Designing a small binder for a DUF6292 family protein

The site on this DUF6292 family protein from Amycolatopsis magusensis poses a mixed chemical problem. Its strands and loops put acidic side chains and exposed backbone beside nonpolar patches, so a binder must cover the greasy parts without leaving polar groups buried and unpaired. The structures and outcomes here are all computed, with no binding measurements behind them.

The target sequence: MVPLLETNFELTRALRAYTAAVGSACGAGPESCTVDAGTPASAYIALDGRLPRYPDRDVALIWDERFGWAMAVETHSAEDLLVVAYLGHDLLARPAKVARFAANVLAGRPGLLEPPRLREAGAHDWLTDRLRPYVTELLKAS

The starting binder, a 74-residue protein with three helices: SDAEIARRLRHAIFFLQYRIKTREEGSVVSIDLLQDLQDLIDRFSGSEDPEVRELLEELNELVEEEMEEIERRQ

Every swap is in the binder, and target residues are identified as such. Each design is made from the best design so far, initially the starting binder, and compared with it.

Problem: How does predicted binding shift, if at all, with F15A, Y18K and S30N?

Solution: It shifts sharply downward. In helix 1, Phe15 rests on target strand residues 34–36 and 42–44, and Tyr18 on target Ile62 and Leu81. Ser30, in a loop, hydrogen-bonds to target Asp36. The variant has no reliable bound structure. Losing two aromatic rings plausibly matters, but the swaps cannot be judged separately.

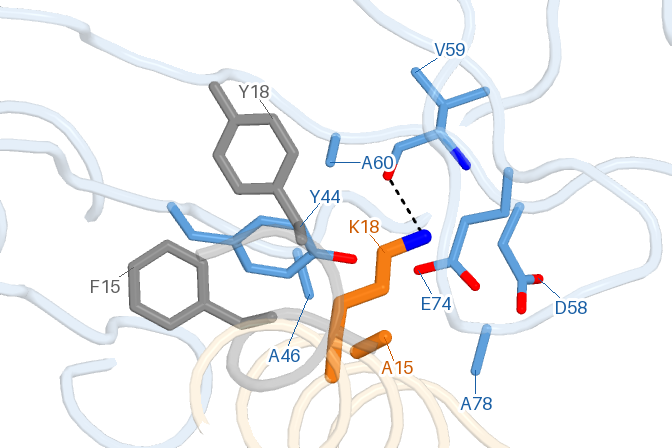
F15A and Y18K with target residues including Tyr44, Asp58 and Glu74; old side chains are gray, new ones orange and the target's blue. In every panel, a dashed line is a polar contact in that particular model; a bond that most other predictions lack is treated as absent in the text.

Problem: True or false: R19E with D32E changes predicted binding very little.

Solution: False; it deteriorates greatly. Arg19 in helix 1 forms a salt bridge with target Asp36 and hydrogen-bonds to the backbone of target Pro40, while Asp32 in helix 2 bonds to target Thr12. The variant cannot be placed with confidence. Glu19 would face another negative charge, making repulsion a likely cause.

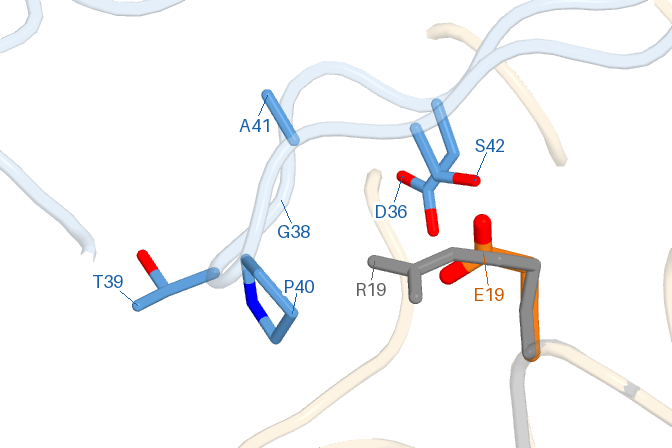
R19E, overlaid on the earlier design's pose, with target Asp36, Pro40 and Ser42.

Problem: Do R8N, F15Q and E24S make the binder less effective in the model?

Solution: Yes, less effective. Arg8 in helix 1 hydrogen-bonds to target Glu31 and Thr34, whereas the shorter Asn8 only grazes the surface. Gln15 bonds to target Thr34 but covers much less strand than phenylalanine. Loop residue Ser24 keeps the backbone bond to target Thr39 and adds another. New polar contacts apparently fail to repay the losses.

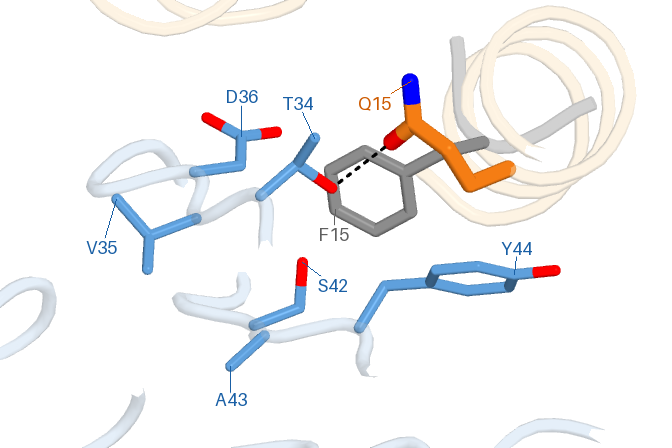
F15Q with target Thr34, Asp36 and Tyr44.

Problem: Which way, if any, do F15L and S30Y move predicted binding?

Solution: Far downward. No dependable complex emerges. Leucine is nonpolar but lacks the flat face Phe15 lays on the target's strands, and tyrosine may be too bulky for Ser30's place beside target Asp36. Either could be responsible.

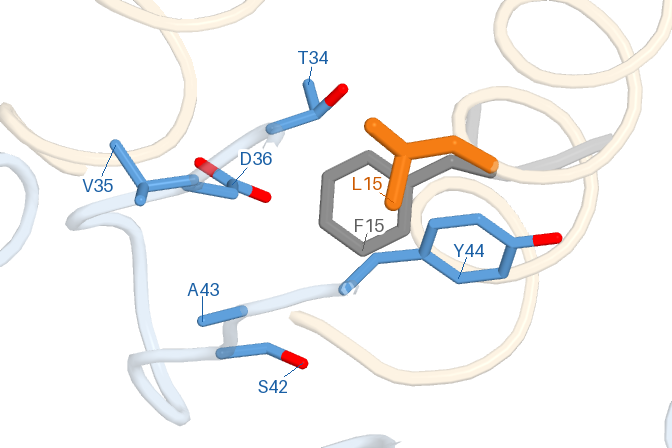
F15L, overlaid on the earlier design's pose, with target Val35, Ala43 and Tyr44.

Problem: True or false: E24V with D32E leaves predicted binding much as it is.

Solution: False; it improves, and this becomes the best design so far. Val24 preserves the backbone bond to target Thr39, which needs no acidic side chain. Glu32 trades the bond to target Thr12 for bonds to target Thr7 and the backbone of Asn8 and Phe9. Its longer reach may help, though neither swap is tested alone. The result also points to R19E as the trouble in the earlier pairing with D32E.

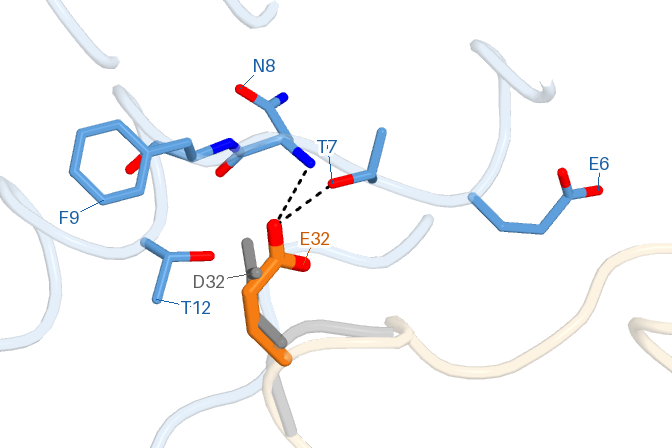
D32E with target Thr7, Asn8, Phe9 and Thr12.

Problem: Are R8E, Q17S and L33K predicted to weaken the binder?

Solution: Yes, severely. Arg8 bonds to the backbone of target Glu31, but Glu8 holds no lasting contact, perhaps repelled by that acid. Ser17 in helix 1 touches target Ala78 instead of Glu79. Lys33 in helix 2 stays against target Asp36 and adds a bond to target Thr34, which does not rescue the combination.

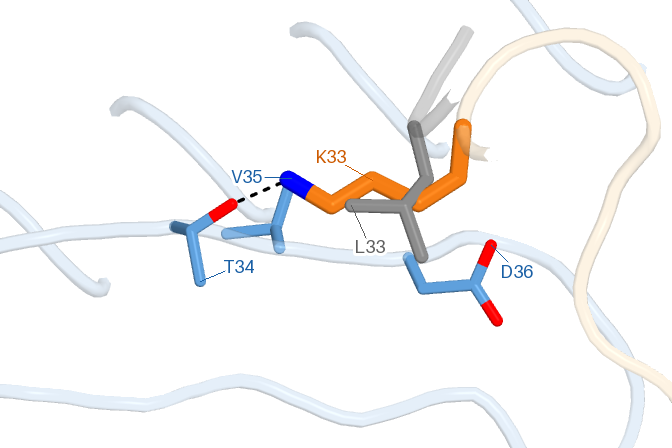
L33K with target Thr34, Val35 and Asp36.

Problem: How does modelled binding respond to Q17S and R19Q?

Solution: It shifts downward. Ser17 touches target Glu79, as glutamine does. Gln19 hydrogen-bonds to target Asp36 and Ser42 but gives up the salt bridge and the bond to target Pro40. This suggests that neutral hydrogen bonds substitute poorly for arginine here.

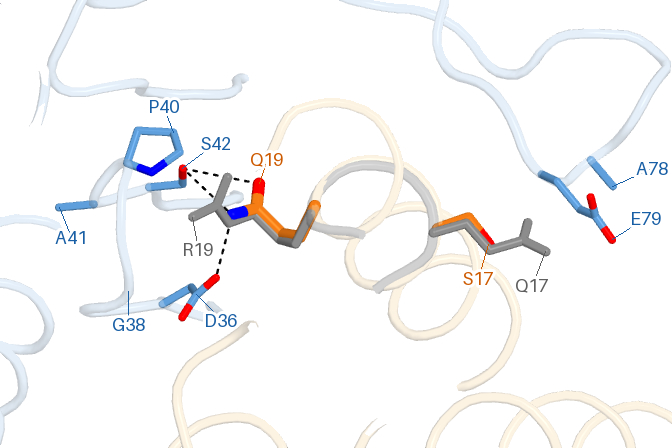
R19Q and Q17S with target Asp36, Ser42 and Glu79.

Problem: True or false: F14A, R23A and L33I make little difference to predicted binding.

Solution: False; it deteriorates greatly. Phe14 in helix 1 lies against target Glu74, Thr75 and loop residues 78–80, while Ala14 reaches only Glu74. Loop position 23 is marginal before and after, and Ile33 extends its contact to target Thr34 and Val35. The missing ring is a likely contributor, although Glu32 also loses target Thr7.

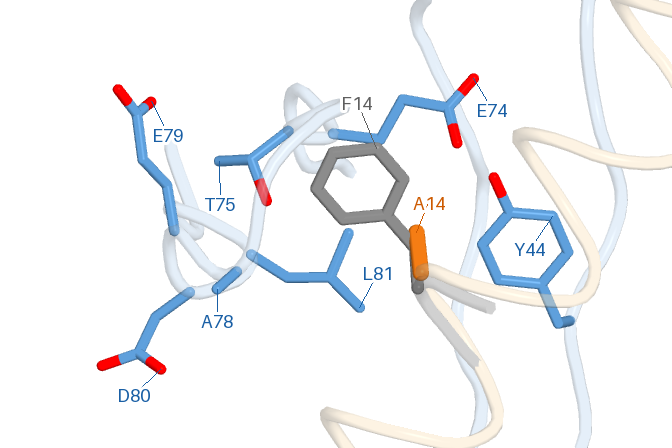
F14A with target Glu74, Thr75, Ala78 and Asp80.

Problem: Do F14W, T22S and Q74L render the binder less effective in the model?

Solution: No, more effective, and this becomes the best design so far, retaining E24V and D32E. Trp14 spans target Asp58, Glu74, Ala78 and Leu81. Position 22 in helix 1 merely brushes the target with either residue, and position 74, at the binder's end, stays clear of it. The broader ring plausibly explains the gain, despite His11 losing its bond to target Glu74, but the three swaps arrive together.

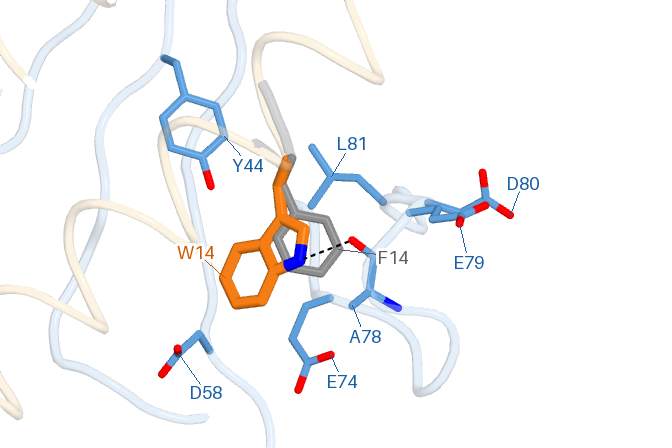
F14W with target Asp58, Glu74, Ala78 and Leu81.

Problem: Does predicted binding shift with V28G, L33I and E58R?

Solution: It shifts downward. Loop residue Gly28 gains only faint contact, position 58 in helix 3 stays off the target, and Ile33 adds target Thr34 to its contact with Asp36. The contacts do not explain the decline. Glycine may loosen the loop, and β-branched isoleucine generally suits helices less well than leucine.

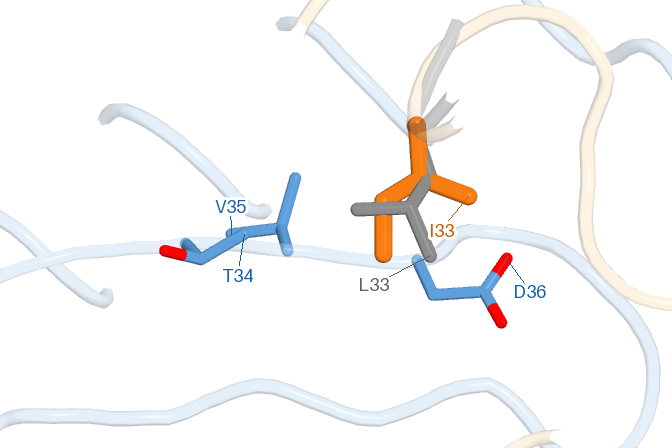
L33I with target Thr34, Val35 and Asp36.

Problem: True or false: W14A, V28G and I31L scarcely alter predicted binding.

Solution: False; it deteriorates. Of tryptophan's partners on the target, Ala14 keeps only Glu74. Gly28 again just skims the surface, while Leu31 in helix 2 gains a backbone bond to target Glu6. The uncovered patch around position 14 is the most evident loss.

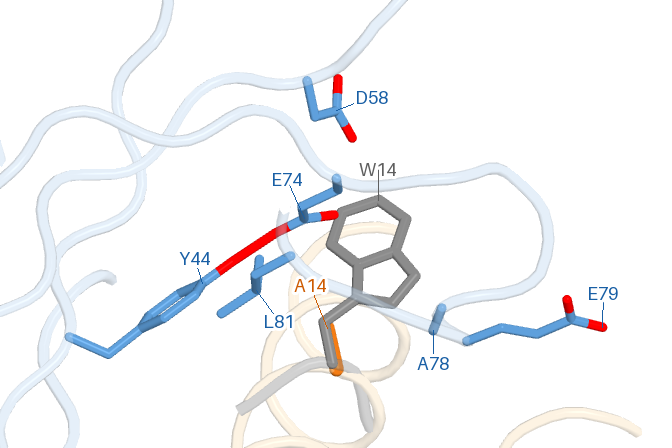
W14A with target Asp58, Glu74, Ala78 and Leu81.

Problem: Is the binder predicted to be less effective with W14A, S27G and L33I?

Solution: Yes, far less. Ala14 hardly reaches even target Glu74, and Ile33 again adds target Thr34. Gly27 loses the loop serine's hydrogen bond to the backbone of target Thr39, and the backbone pairing with Thr39 moves from Val24 to Val28. A disturbed loop may compound the loss of the ring.

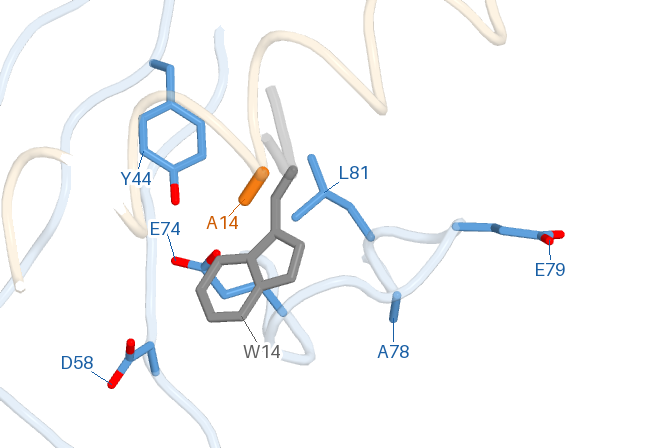
W14A with target Tyr44, Glu74 and Leu81.

Problem: What shift, if any, is expected from I31L and D42A?

Solution: Essentially none, so the swaps are not kept. Leu31 again makes the backbone bond to target Glu6 that Ile31 lacks, and position 42, also in helix 2, contacts the target in neither form. An extra hydrogen bond need not bring a predicted gain.

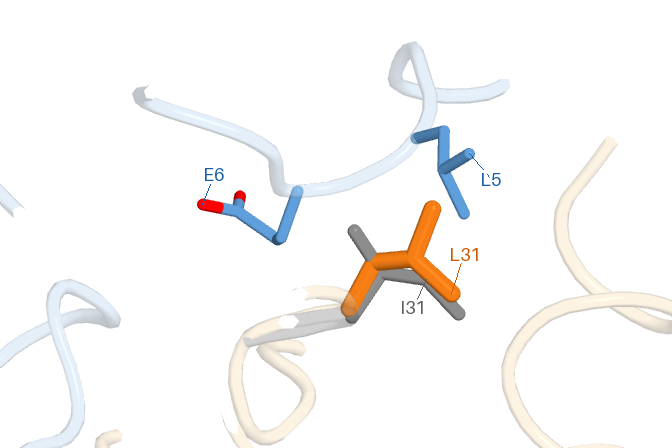
I31L with target Leu5 and Glu6.

Problem: True or false: V29P with L33I changes predicted binding very little.

Solution: False; it deteriorates. Loop residue Val29 brushes target Asp36, whereas Pro29 brushes target Glu6. Ile33 adds target Thr34, and Gln17 loses target Glu79. These small changes give no clear explanation, though proline could constrain the loop awkwardly.

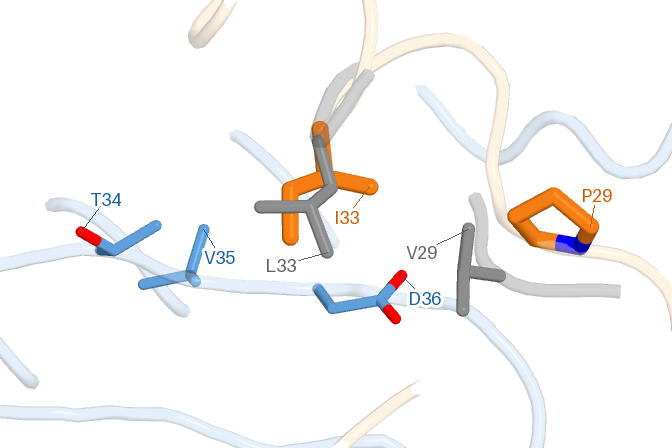
L33I and V29P with target Thr34, Val35 and Asp36.

Problem: Do L33I and E66Q reduce the binder's predicted effectiveness?

Solution: Yes, greatly. Ile33 touches target Thr34 as well as Asp36, and position 66 in helix 3 stays away from the interface. The contacts do not account for so large a drop. Every design carrying L33I fares worse, which casts suspicion on it, although it always has company.

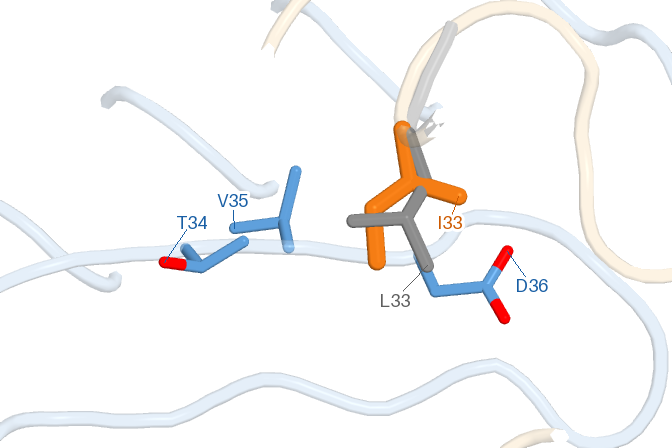
L33I with target Thr34, Val35 and Asp36.

Problem: How does computed binding shift, if at all, with Y18N and R43Y?

Solution: It shifts steeply downward. Tyr18 covers target Ile62 and Leu81, while the small, polar Asn18 finds no steady partner. Tyr43 in helix 2 loses only arginine's glancing contact with target Glu31. Exposing the nonpolar pair is probably the greater cost.

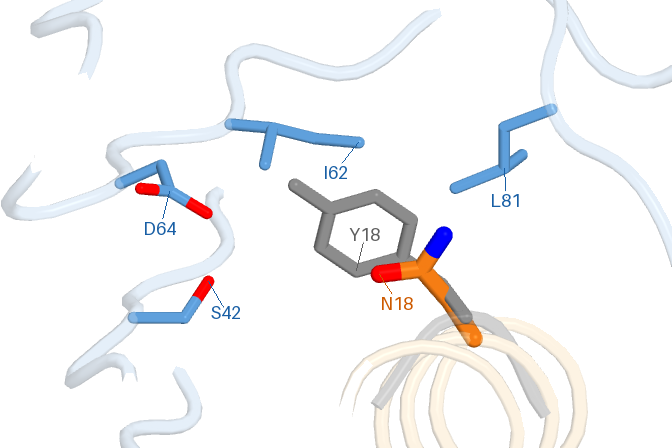
Y18N with target Ile62, Asp64 and Leu81.

Problem: True or false: W14A, R23A and E58R have little effect on predicted binding.

Solution: False; it deteriorates greatly. Ala14 touches target Ala78 and Leu81 but loses target Asp58 and Glu74, and position 23 remains peripheral. Arg58 now forms a salt bridge with target Glu79 and bonds to the backbone of target Ser77, yet these additions apparently cannot replace tryptophan.

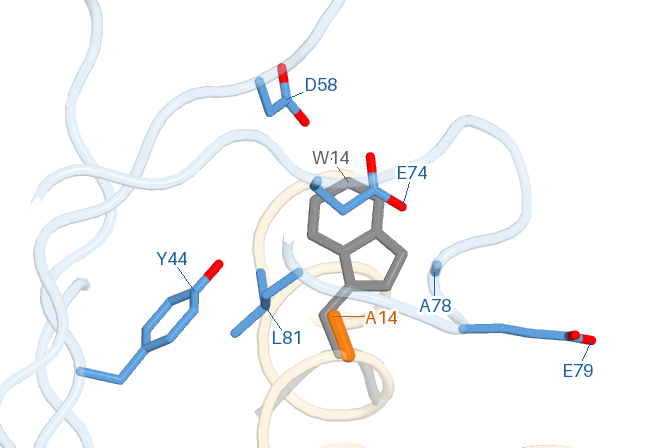
W14A with target Asp58, Glu74, Ala78 and Leu81.

The best design overall carries F14W, T22S, E24V, D32E and Q74L. It is predicted to bind far better than the starting binder, with a confidently modelled interface.

Its sequence: SDAEIARRLRHAIWFLQYRIKSRVEGSVVSIELLQDLQDLIDRFSGSEDPEVRELLEELNELVEEEMEEIERRL

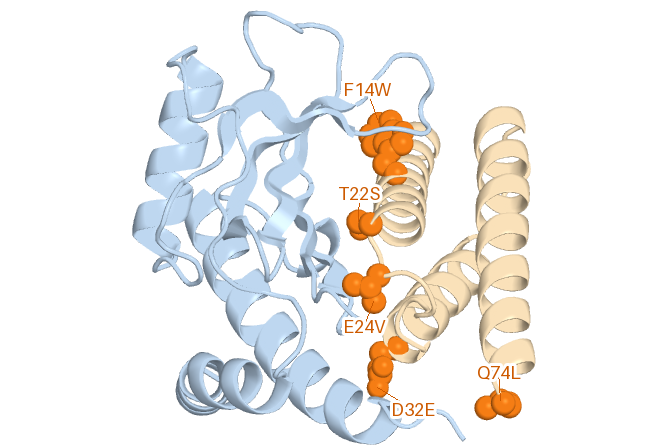
The final complex, with the target pale blue, the binder pale orange and side chains that differ from the start as orange spheres.

The predictions favor an aromatic face on the binder's first helix: tryptophan at 14 between target Asp58 and Leu81, phenylalanine at 15 across the strands, and tyrosine at 18 over target Ile62 and Leu81. They also favor arginine at 8 and 19, near target Glu31 and Asp36. Binder Arg7, His11, Lys21 and Asp36 meet target Asp48, Tyr44, Asp80 and Arg16, respectively, but are never varied.

Beyond that helix, the favored design has Val24 and Ser27 bonding to target Thr39, Ser30 and Leu33 beside target Asp36, and the longer acid Glu32 against target Phe9 and Thr12. Because the swaps come in groups, each preference is an inference. The predictions argue against shrinking the aromatic residues, putting acids at 8 or 19, placing glycine or proline in the loop at 27–29, and using isoleucine at 33.